# Nanobody substitutions at a bacterial glyoxalase-family protein

A tryptophan on a β-strand marks the binding site on the target, a bacterial glyoxalase/fosfomycin resistance/dioxygenase domain-containing protein. All structures and binding effects here come from computation, not experiment.

Target: MYLGHFSVSLAVKDIRKSLTFYEALGFEKLDGDVEQNWLILKSGEAKIGLFQGMFEEDLLTFNPSDARALEKALKDKGIEPETGTSGDEGPAHFVLKDPDGRTILVDQF

Starting nanobody: QVQLVESGGGLVQAGGSLRLSCAASGFTLGIIGRAWFRRAPGKEREFVAAIEAFFGETFYTDSVKGRFTISRDHAKNTVSLQMNSLRPEDTAVYYCAAKSPALLLRGGLDYWGQGTRVTVSA

In silico complex, binder last:
């Protein structure tokens, strides 16, 4: 089972301050726009997203090729998503909570 | 406001190629992914292809795999759909759609273009 590429989607209070901080750690902008309140940053294989005003909790984010198949496989193992996928094809996402309440977003575009 | 404008549609013979383009403009929302959908006469709109901003991963419906290629030009804020080996059943109005960061946890697509017509003759 492969959930796809991993990144962390961080809910930030001031995206400009956050950008300055992560740039000092050596992250570089890969995509996004501070004026649009979102950024994707990269350092080697590490990718993080910065998002201001769009959600309140940091997310463990995975981008799979087939989220609906993953959801089915997880349900067969007794793991029930907090929010399930919709429809039969195209973009899909589901949301899990781990045992400590961390939010996991599995998002196929 | 974000606007999506498709171009590149037209009439083509079976076996031919077309390249569709989707230009995005606007100043209020980002775009974390773009998709192409199509609606054939008398049918519901169906997914064709998508590309996402985080890793550049691409997704295709089975009937177009190996024939269609989606790509993104960051500098021009455009997404293209290269359609090769076209068949009459590819005849449809093709729509560009976009997902903003605001829908990250909600799913769905925020913005839709007006569509561009593709007709594939036998």
């Amino acid at each position: 089972m492969y959930l796809g590429h991993f990144s962390v989607s961080l809910a930030v209070k001031d995206i400009r301050k956050s950008l300055t901080f992560y740039e000092a750690l050596g992250f570089e902008k890969l995509d996004g726009d501070v004026e649009q309140n979102w950024l994707i940053l990269k350092s080697g294989e590490a990718k993080i997203g910065l998002f201001q005003g769009m959600f309140e909790e940091d997310l463990l984010t995975f981008n799979p090729s087939d989220a609906r198949a993953l959801e089915k496989a997880l349900k067969d193992k007794g793991i029930e998503p907090e929010t399930g996928t919709s429809g039969d094809e195209g973009p899909a996402h589901f949301v899990l909570k781990d045992p400590d309440g961390r939010t996991i977003l599995v998002d196929q575009f | 406001q974000v606007q999506l404008v498709e171009s590149g549609g037209g009439l083509v013979q079976a076996g031919g190629s077309l390249r569709l383009s989707c230009a995005a403009s606007g100043f209020t929302l980002g775009i974390i992914g773009r998709a192409w959908f199509r609606r054939a006469p008398g049918k519901e709109r169906e997914f064709v292809a998508a590309i996402e901003a985080f890793f550049g991963e691409t997704f295709y419906t089975d009937s177009v795999k190996g024939r269609f290629t989606i790509s993104r030009d960051h500098a021009k804020n455009t997404v293209s759909l290269q359609m090769n080996s076209l068949r009459p059943e590819d005849t449809a109005v093709y729509y560009c759609a976009a997902k903003s960061p605001a829908l990250l946890l909600r799913g769905g697509l925020d913005y839709w273009g007006q569509g561009t017509r593709v007709t594939v003759s036998a």

Numbering is sequential along each chain and follows no antibody scheme. Residues belong to the binder unless labelled as the target's.

1. With E57->S/F59->E, the nanobody is predicted to bind worse than the starting design. In CDR2, E57 hydrogen-bonds to target H5, and F59 lies against target S65, Q108 and F109. The variant has no reliable pose, perhaps because serine is too short and glutamate cannot replace a ring. The starting design remains the current lead.

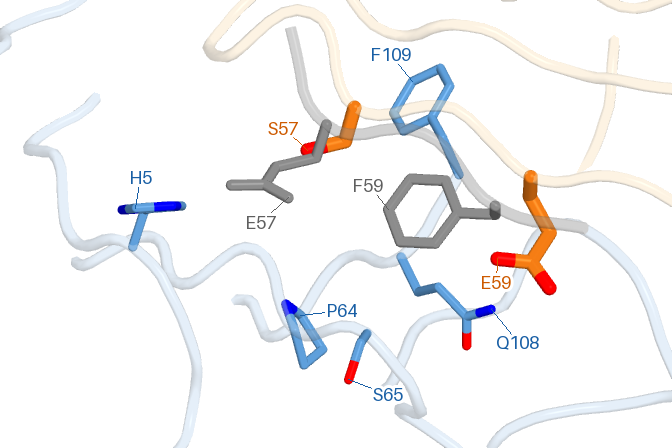
F59->E/E57->S near target H5, S65 and F109, with old side chains gray, new ones orange and target residues blue. The close-ups each come from a single predicted structure, whose polar contacts are dashed; the discussion ignores those that don't recur across predictions.

2. G30->R/G33->A/I51->V/L104->T is expected to reduce affinity greatly, and its placement is uncertain. Of the original residues, only L104 in CDR3 makes substantial contact, with target F51, F55 and L105. A small polar threonine plausibly suits that hydrophobic patch poorly, although its effect is not isolated.

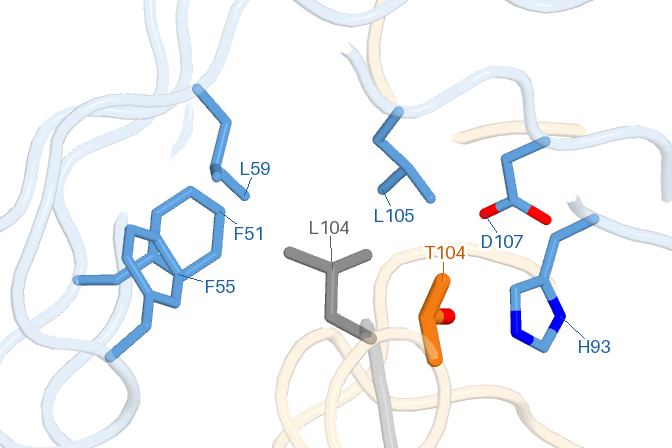
L104->T beside target F51, F55 and L105.

3. L29->H/A50->H/A53->N/G107->N is predicted to bind far worse. The small CDR2 residues A50 and A53 rest against target F109 and W38, respectively. Larger polar groups may crowd them, but no dependable pose is available to show this.

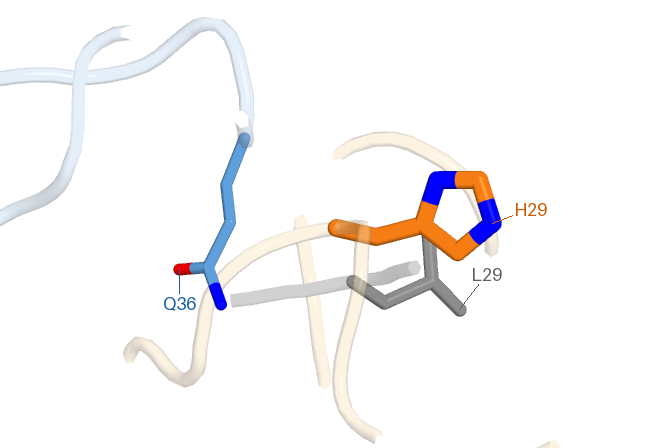
L29->H near target Q36, overlaid on the earlier pose.

4. The modelled interface deteriorates sharply with A50->F/F59->M/K99->E/L104->E, leaving no clear binding mode. Charge is a likely cause: one glutamate replaces K99, the CDR3 salt-bridge partner of target D107, and another replaces the leucine on the hydrophobic patch.

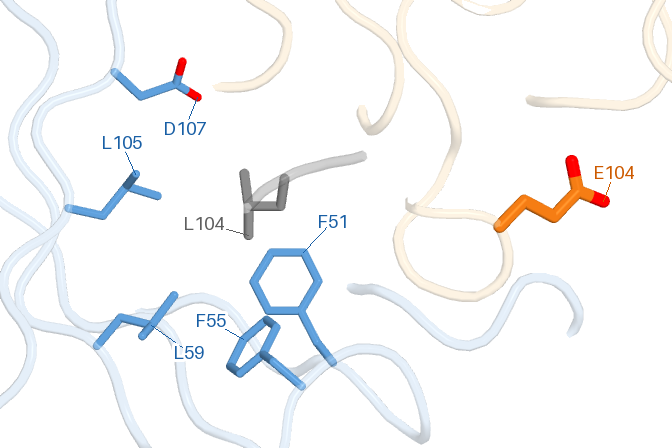
L104->E near target F51, F55 and D107, overlaid on the earlier pose.

5. G30->F/L105->I/R106->G/G107->E is expected to be a much weaker binder. Binder L105 sits against target F55, L59 and L105 and makes a backbone hydrogen bond to target H93. Changing consecutive CDR3 residues may disturb this arrangement, though the variant cannot be placed reliably.

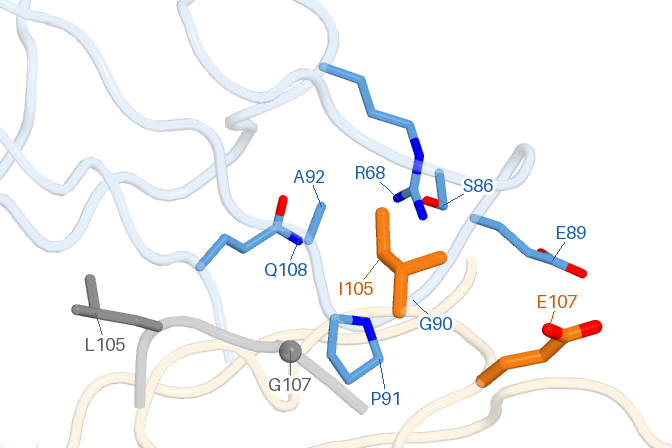
L105->I/G107->E near target E89, P91 and A92, overlaid on the earlier pose.

6. With F55->W/G56->Q in CDR2, the modelled interface improves. W55 keeps target H5 and K47 and exchanges target S7 and N63 for F6, while I32 gains target F51. Position 56 has no steady contact before or after, so the larger ring may be responsible, but it is not tested alone. This variant becomes the current lead.

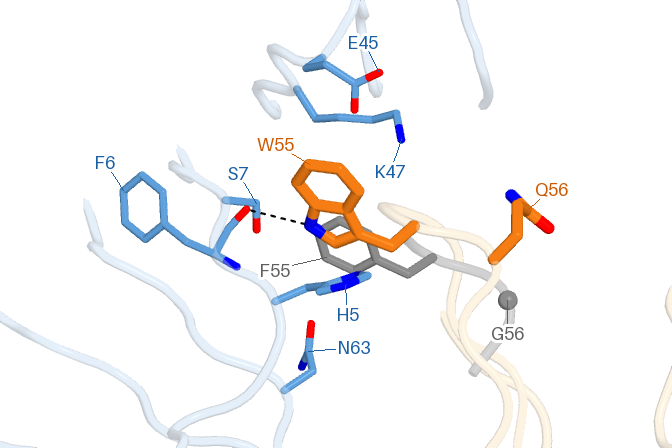
F55->W/G56->Q beside target H5, F6 and K47.

7. L29->Y/F54->L/E57->D/P101->A is predicted to bind worse and yields no trustworthy pose. In the current lead, F54 in CDR2 covers target S7, I40, G49 and F51, and P101 in CDR3 meets target W38, F51 and M54. Smaller replacements probably fill these sites less well.

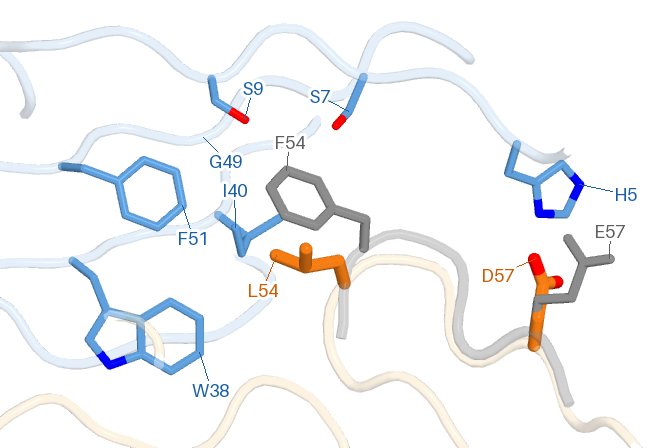
F54->L/E57->D near target H5, I40 and F51.

8. E52->D/G108->Q is expected to reduce affinity. D52 in CDR2 retains target F109, and position 108 in CDR3 loses only a glancing contact with target D107. F37 gains target G90, and W55 hydrogen-bonds to target N63. These contacts do not explain the decline.

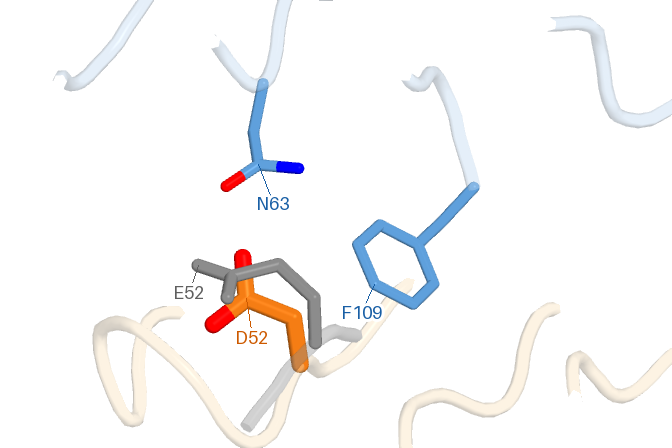
E52->D beside target N63 and F109.

9. The modelled interface deteriorates with T28->L/A53->D/F54->L/R106->N. D53 brings a like charge near target D31, where alanine had packed, and L54 keeps only target I40 among the ring's packing partners. Backbone hydrogen bonds from positions 28 and 106 to target Q36 and H93 also disappear. Repulsion and lost contacts may both contribute.

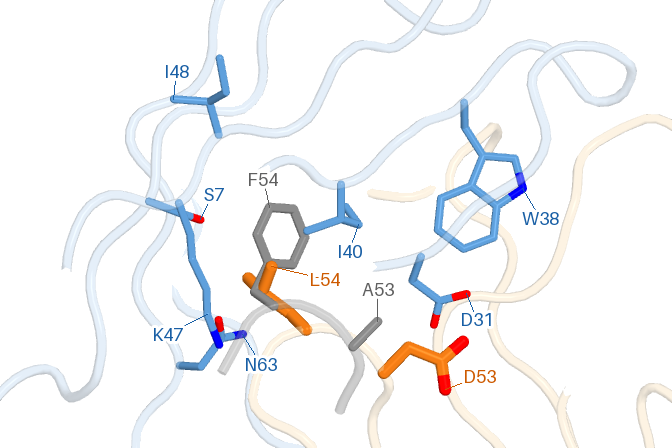
F54->L/A53->D near target D31, I40 and K47.

10. L29->I/F54->P/L105->F/G108->K is predicted to bind far worse, and its pose is unresolved. Proline removes the aromatic ring and could disrupt the backbone hydrogen bond to target K47. Phenylalanine at 105 may also be too bulky beside target F55 and L59.

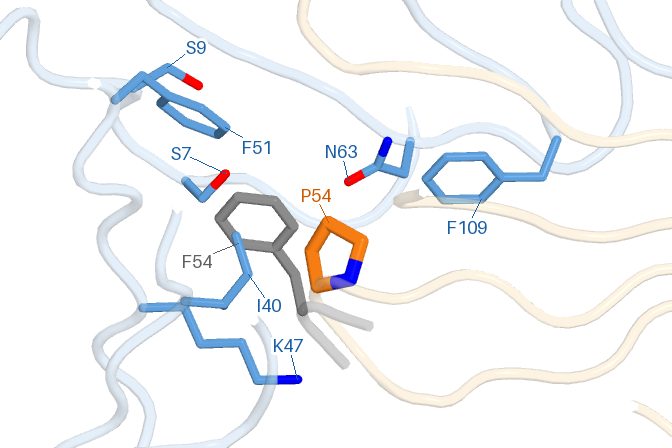
F54->P beside target I40, K47 and F51.

11. F54->I/P101->S is expected to be a weaker binder. I54 contacts target I40 and K47 but misses target S7, G49 and F51. S101 keeps target M54 while losing target W38 and F51. Reduced coverage of the target's aromatic surface is a plausible cause.

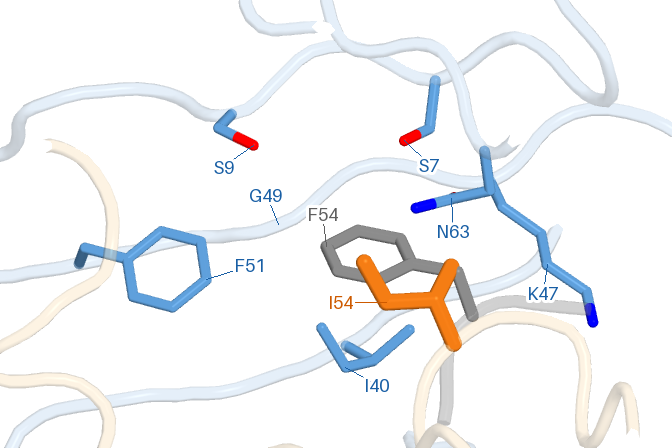
F54->I near target S7, I40 and F51.

12. With T28->N/E52->D/W55->F/G108->E, the modelled interface deteriorates. Position 28 in CDR1 loses its backbone hydrogen bond to target Q36, and F54 loses target S7. The restored F55 still reaches all of tryptophan's partners, so the contacts do not single out that reversal.

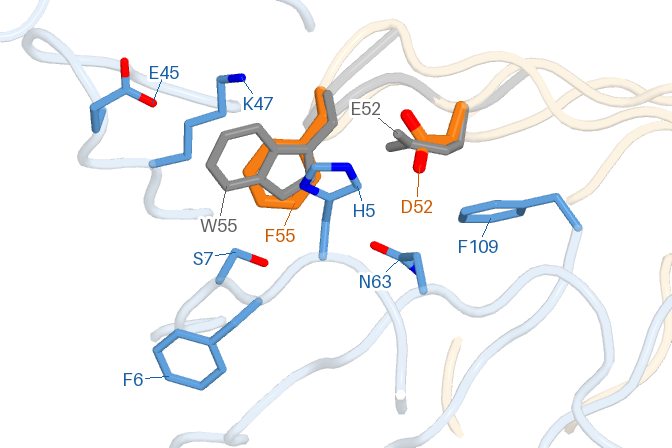
W55->F/E52->D beside target H5, F6 and F109.

13. G33->Y/F59->V leaves predicted affinity about unchanged. Y33 in CDR1 leans on target F109, which glycine only grazed, and position 59 shifts from target P64 and S65 to the same ring. This packing may offset the loss of the salt bridge between K99 and target D107. The current lead stands.

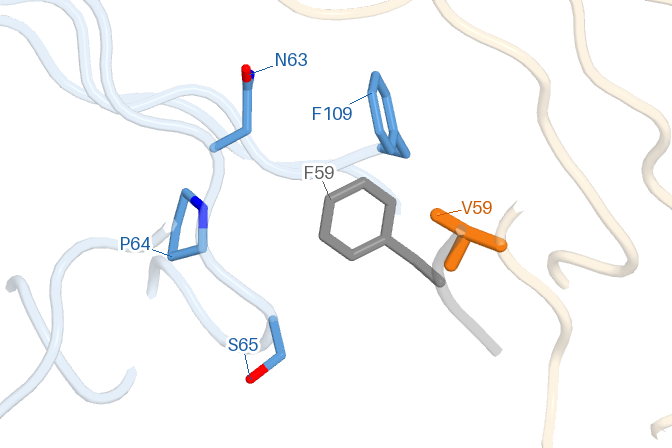
F59->V near target P64, S65 and F109.

14. G33->L/E52->Y/F54->Y/L109->Y is predicted to bind worse. L33 and Y109 engage target F109, while Y52 leaves it for target H5, and I32 loses target W38. Y54 loses target G49, F51 and the backbone bond to K47, suggesting that its added hydroxyl fits poorly.

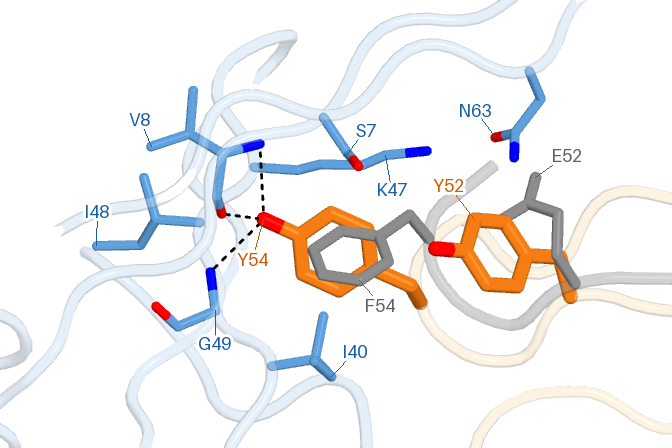
F54->Y/E52->Y beside target S7, I40 and K47.

15. L29->G/E52->D/A102->S/D110->Y is expected to enhance affinity greatly. In CDR3, Y110 lies against target P91, where aspartate had no steady partner; aromatic rings often pair well with proline. In CDR1, position 29 loses its backbone bond to target W38, and I31 replaces I32 and P101 on that ring. F54 trades target F51 for packing against K47, and framework H74 meets target D31. D52 and S102 keep their predecessors' contacts. Added packing and a more flexible CDR1 may both help, and all four substitutions enter the current lead.

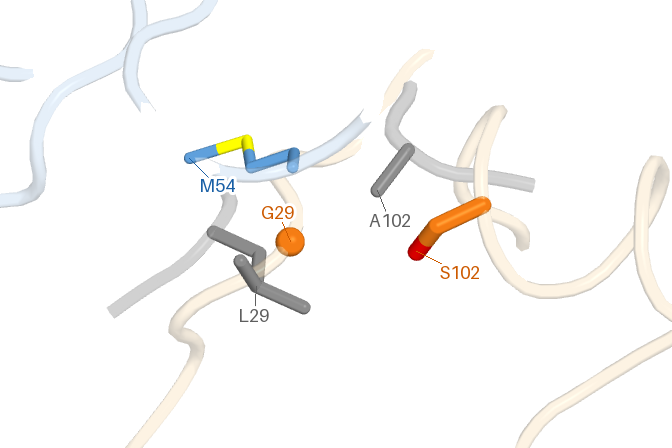
L29->G/A102->S near target M54, with the old binder overlaid on the new pose.

16. F27->Y/T28->Y/G30->F/P101->Y is expected to be a weaker binder. F30 spreads over target W38, I40, F51 and M54, and Y101 gains wider packing and a hydrogen bond to target S9. However, I32, L104 and Y110 lose target F51, D107 and P91, respectively. The added bulk may displace more useful contacts.

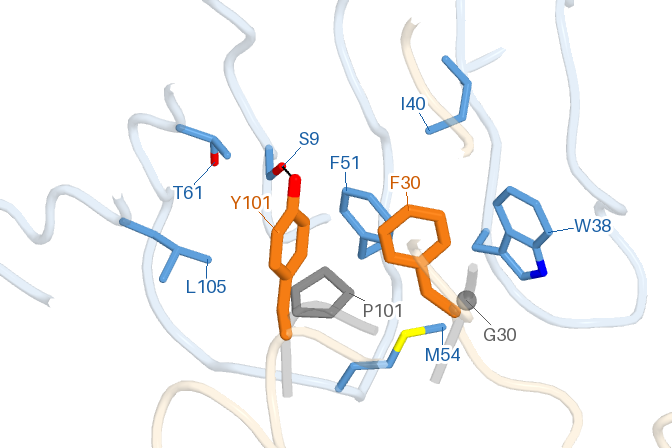
P101->Y/G30->F among target S9, W38, F51 and M54.

17. The modelled interface deteriorates markedly with S102->E/Y110->W. E102 loses serine's light contact with target M54, and W110 moves from target P91 to F109. Elsewhere, I31 loses target W38, and F54 stops packing against target K47 and I48. Either the new charge or the larger ring could cause this shift.

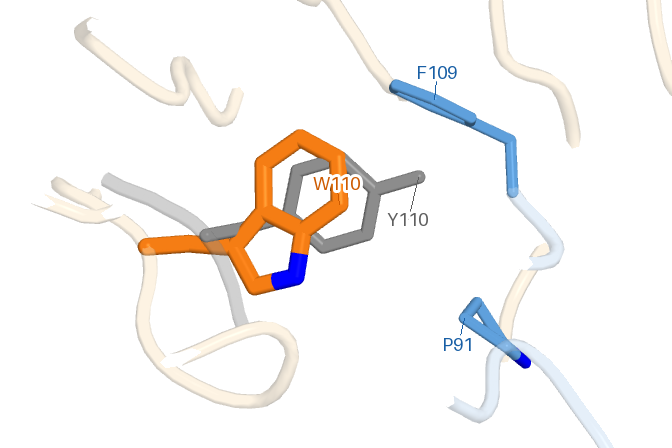
Y110->W beside target P91 and F109.

18. F54->V/P101->G is predicted to bind far worse, and no credible pose emerges. In the current lead, F54 spans target S7, I40 and K47 through G49, while P101 meets target F51 and F55. Shrinking both probably leaves gaps, and glycine may loosen CDR3.

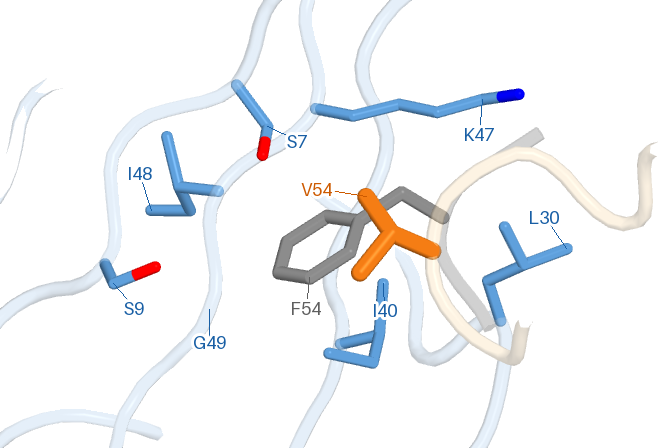
F54->V near target S7, I40 and K47.

19. I31->L/G108->Q is expected to be a stronger binder. L31 largely cedes target W38 to I32, T28 hydrogen-bonds to target Q36, and A53 meets target D31, although F54 loses target K47 and I48. Like glycine, Q108 only brushes target H93, so the benefit appears indirect. This variant becomes the current lead.

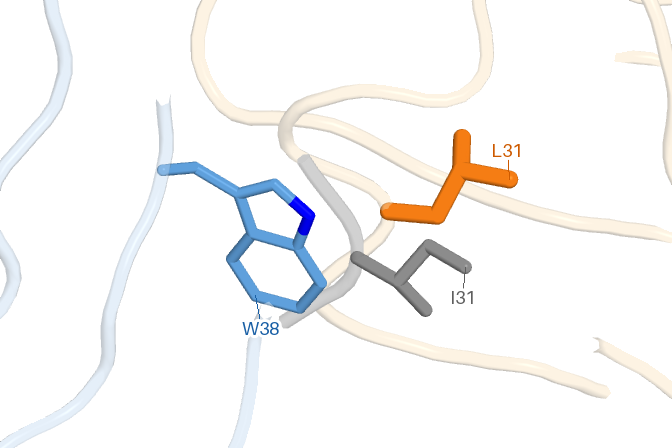
I31->L beside target W38.

Variant 19 is the best design overall. It carries L29->G/I31->L/E52->D/F55->W/G56->Q/A102->S/G108->Q/D110->Y, has a confidently modelled interface and is predicted to bind far better than the start. It includes both substitutions from variant 8, suggesting that their effects depend on the surrounding sequence.

Final nanobody: QVQLVESGGGLVQAGGSLRLSCAASGFTGGLIGRAWFRRAPGKEREFVAAIDAFWQETFYTDSVKGRFTISRDHAKNTVSLQMNSLRPEDTAVYYCAAKSPSLLLRGQLYYWGQGTRVTVSA

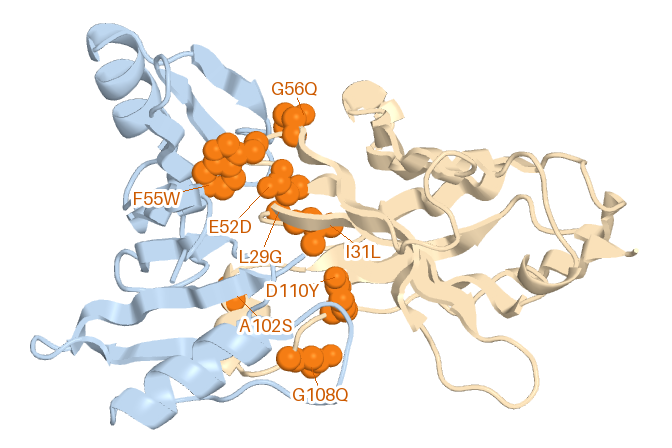
The final complex, with the target pale blue, the binder pale orange and substituted side chains as orange spheres.

The predictions favor a closely fitted, largely hydrophobic interface. In CDR2, they favor phenylalanine at 54 against target I40 and F51, tryptophan at 55 beside target H5, F6 and K47, and a small uncharged residue at 53. In CDR1, glycine at 29 accompanies aliphatic packing on target W38. In CDR3, they favor proline at 101 and leucines at 104 and 105 over the patch formed by target F51, F55, L59 and L105, with tyrosine at 110 on target P91. Polar support comes from E57, R72 and K99, paired with target H5, D31 and D107, respectively.

Because substitutions come in groups, these individual preferences remain inferences. Still, every variant replacing F54, P101, L104 or L105 is predicted to bind worse. The predictions also disfavor acidic side chains facing target D31, D107 or the hydrophobic patch, and bulky additions that gain contacts by displacing established ones.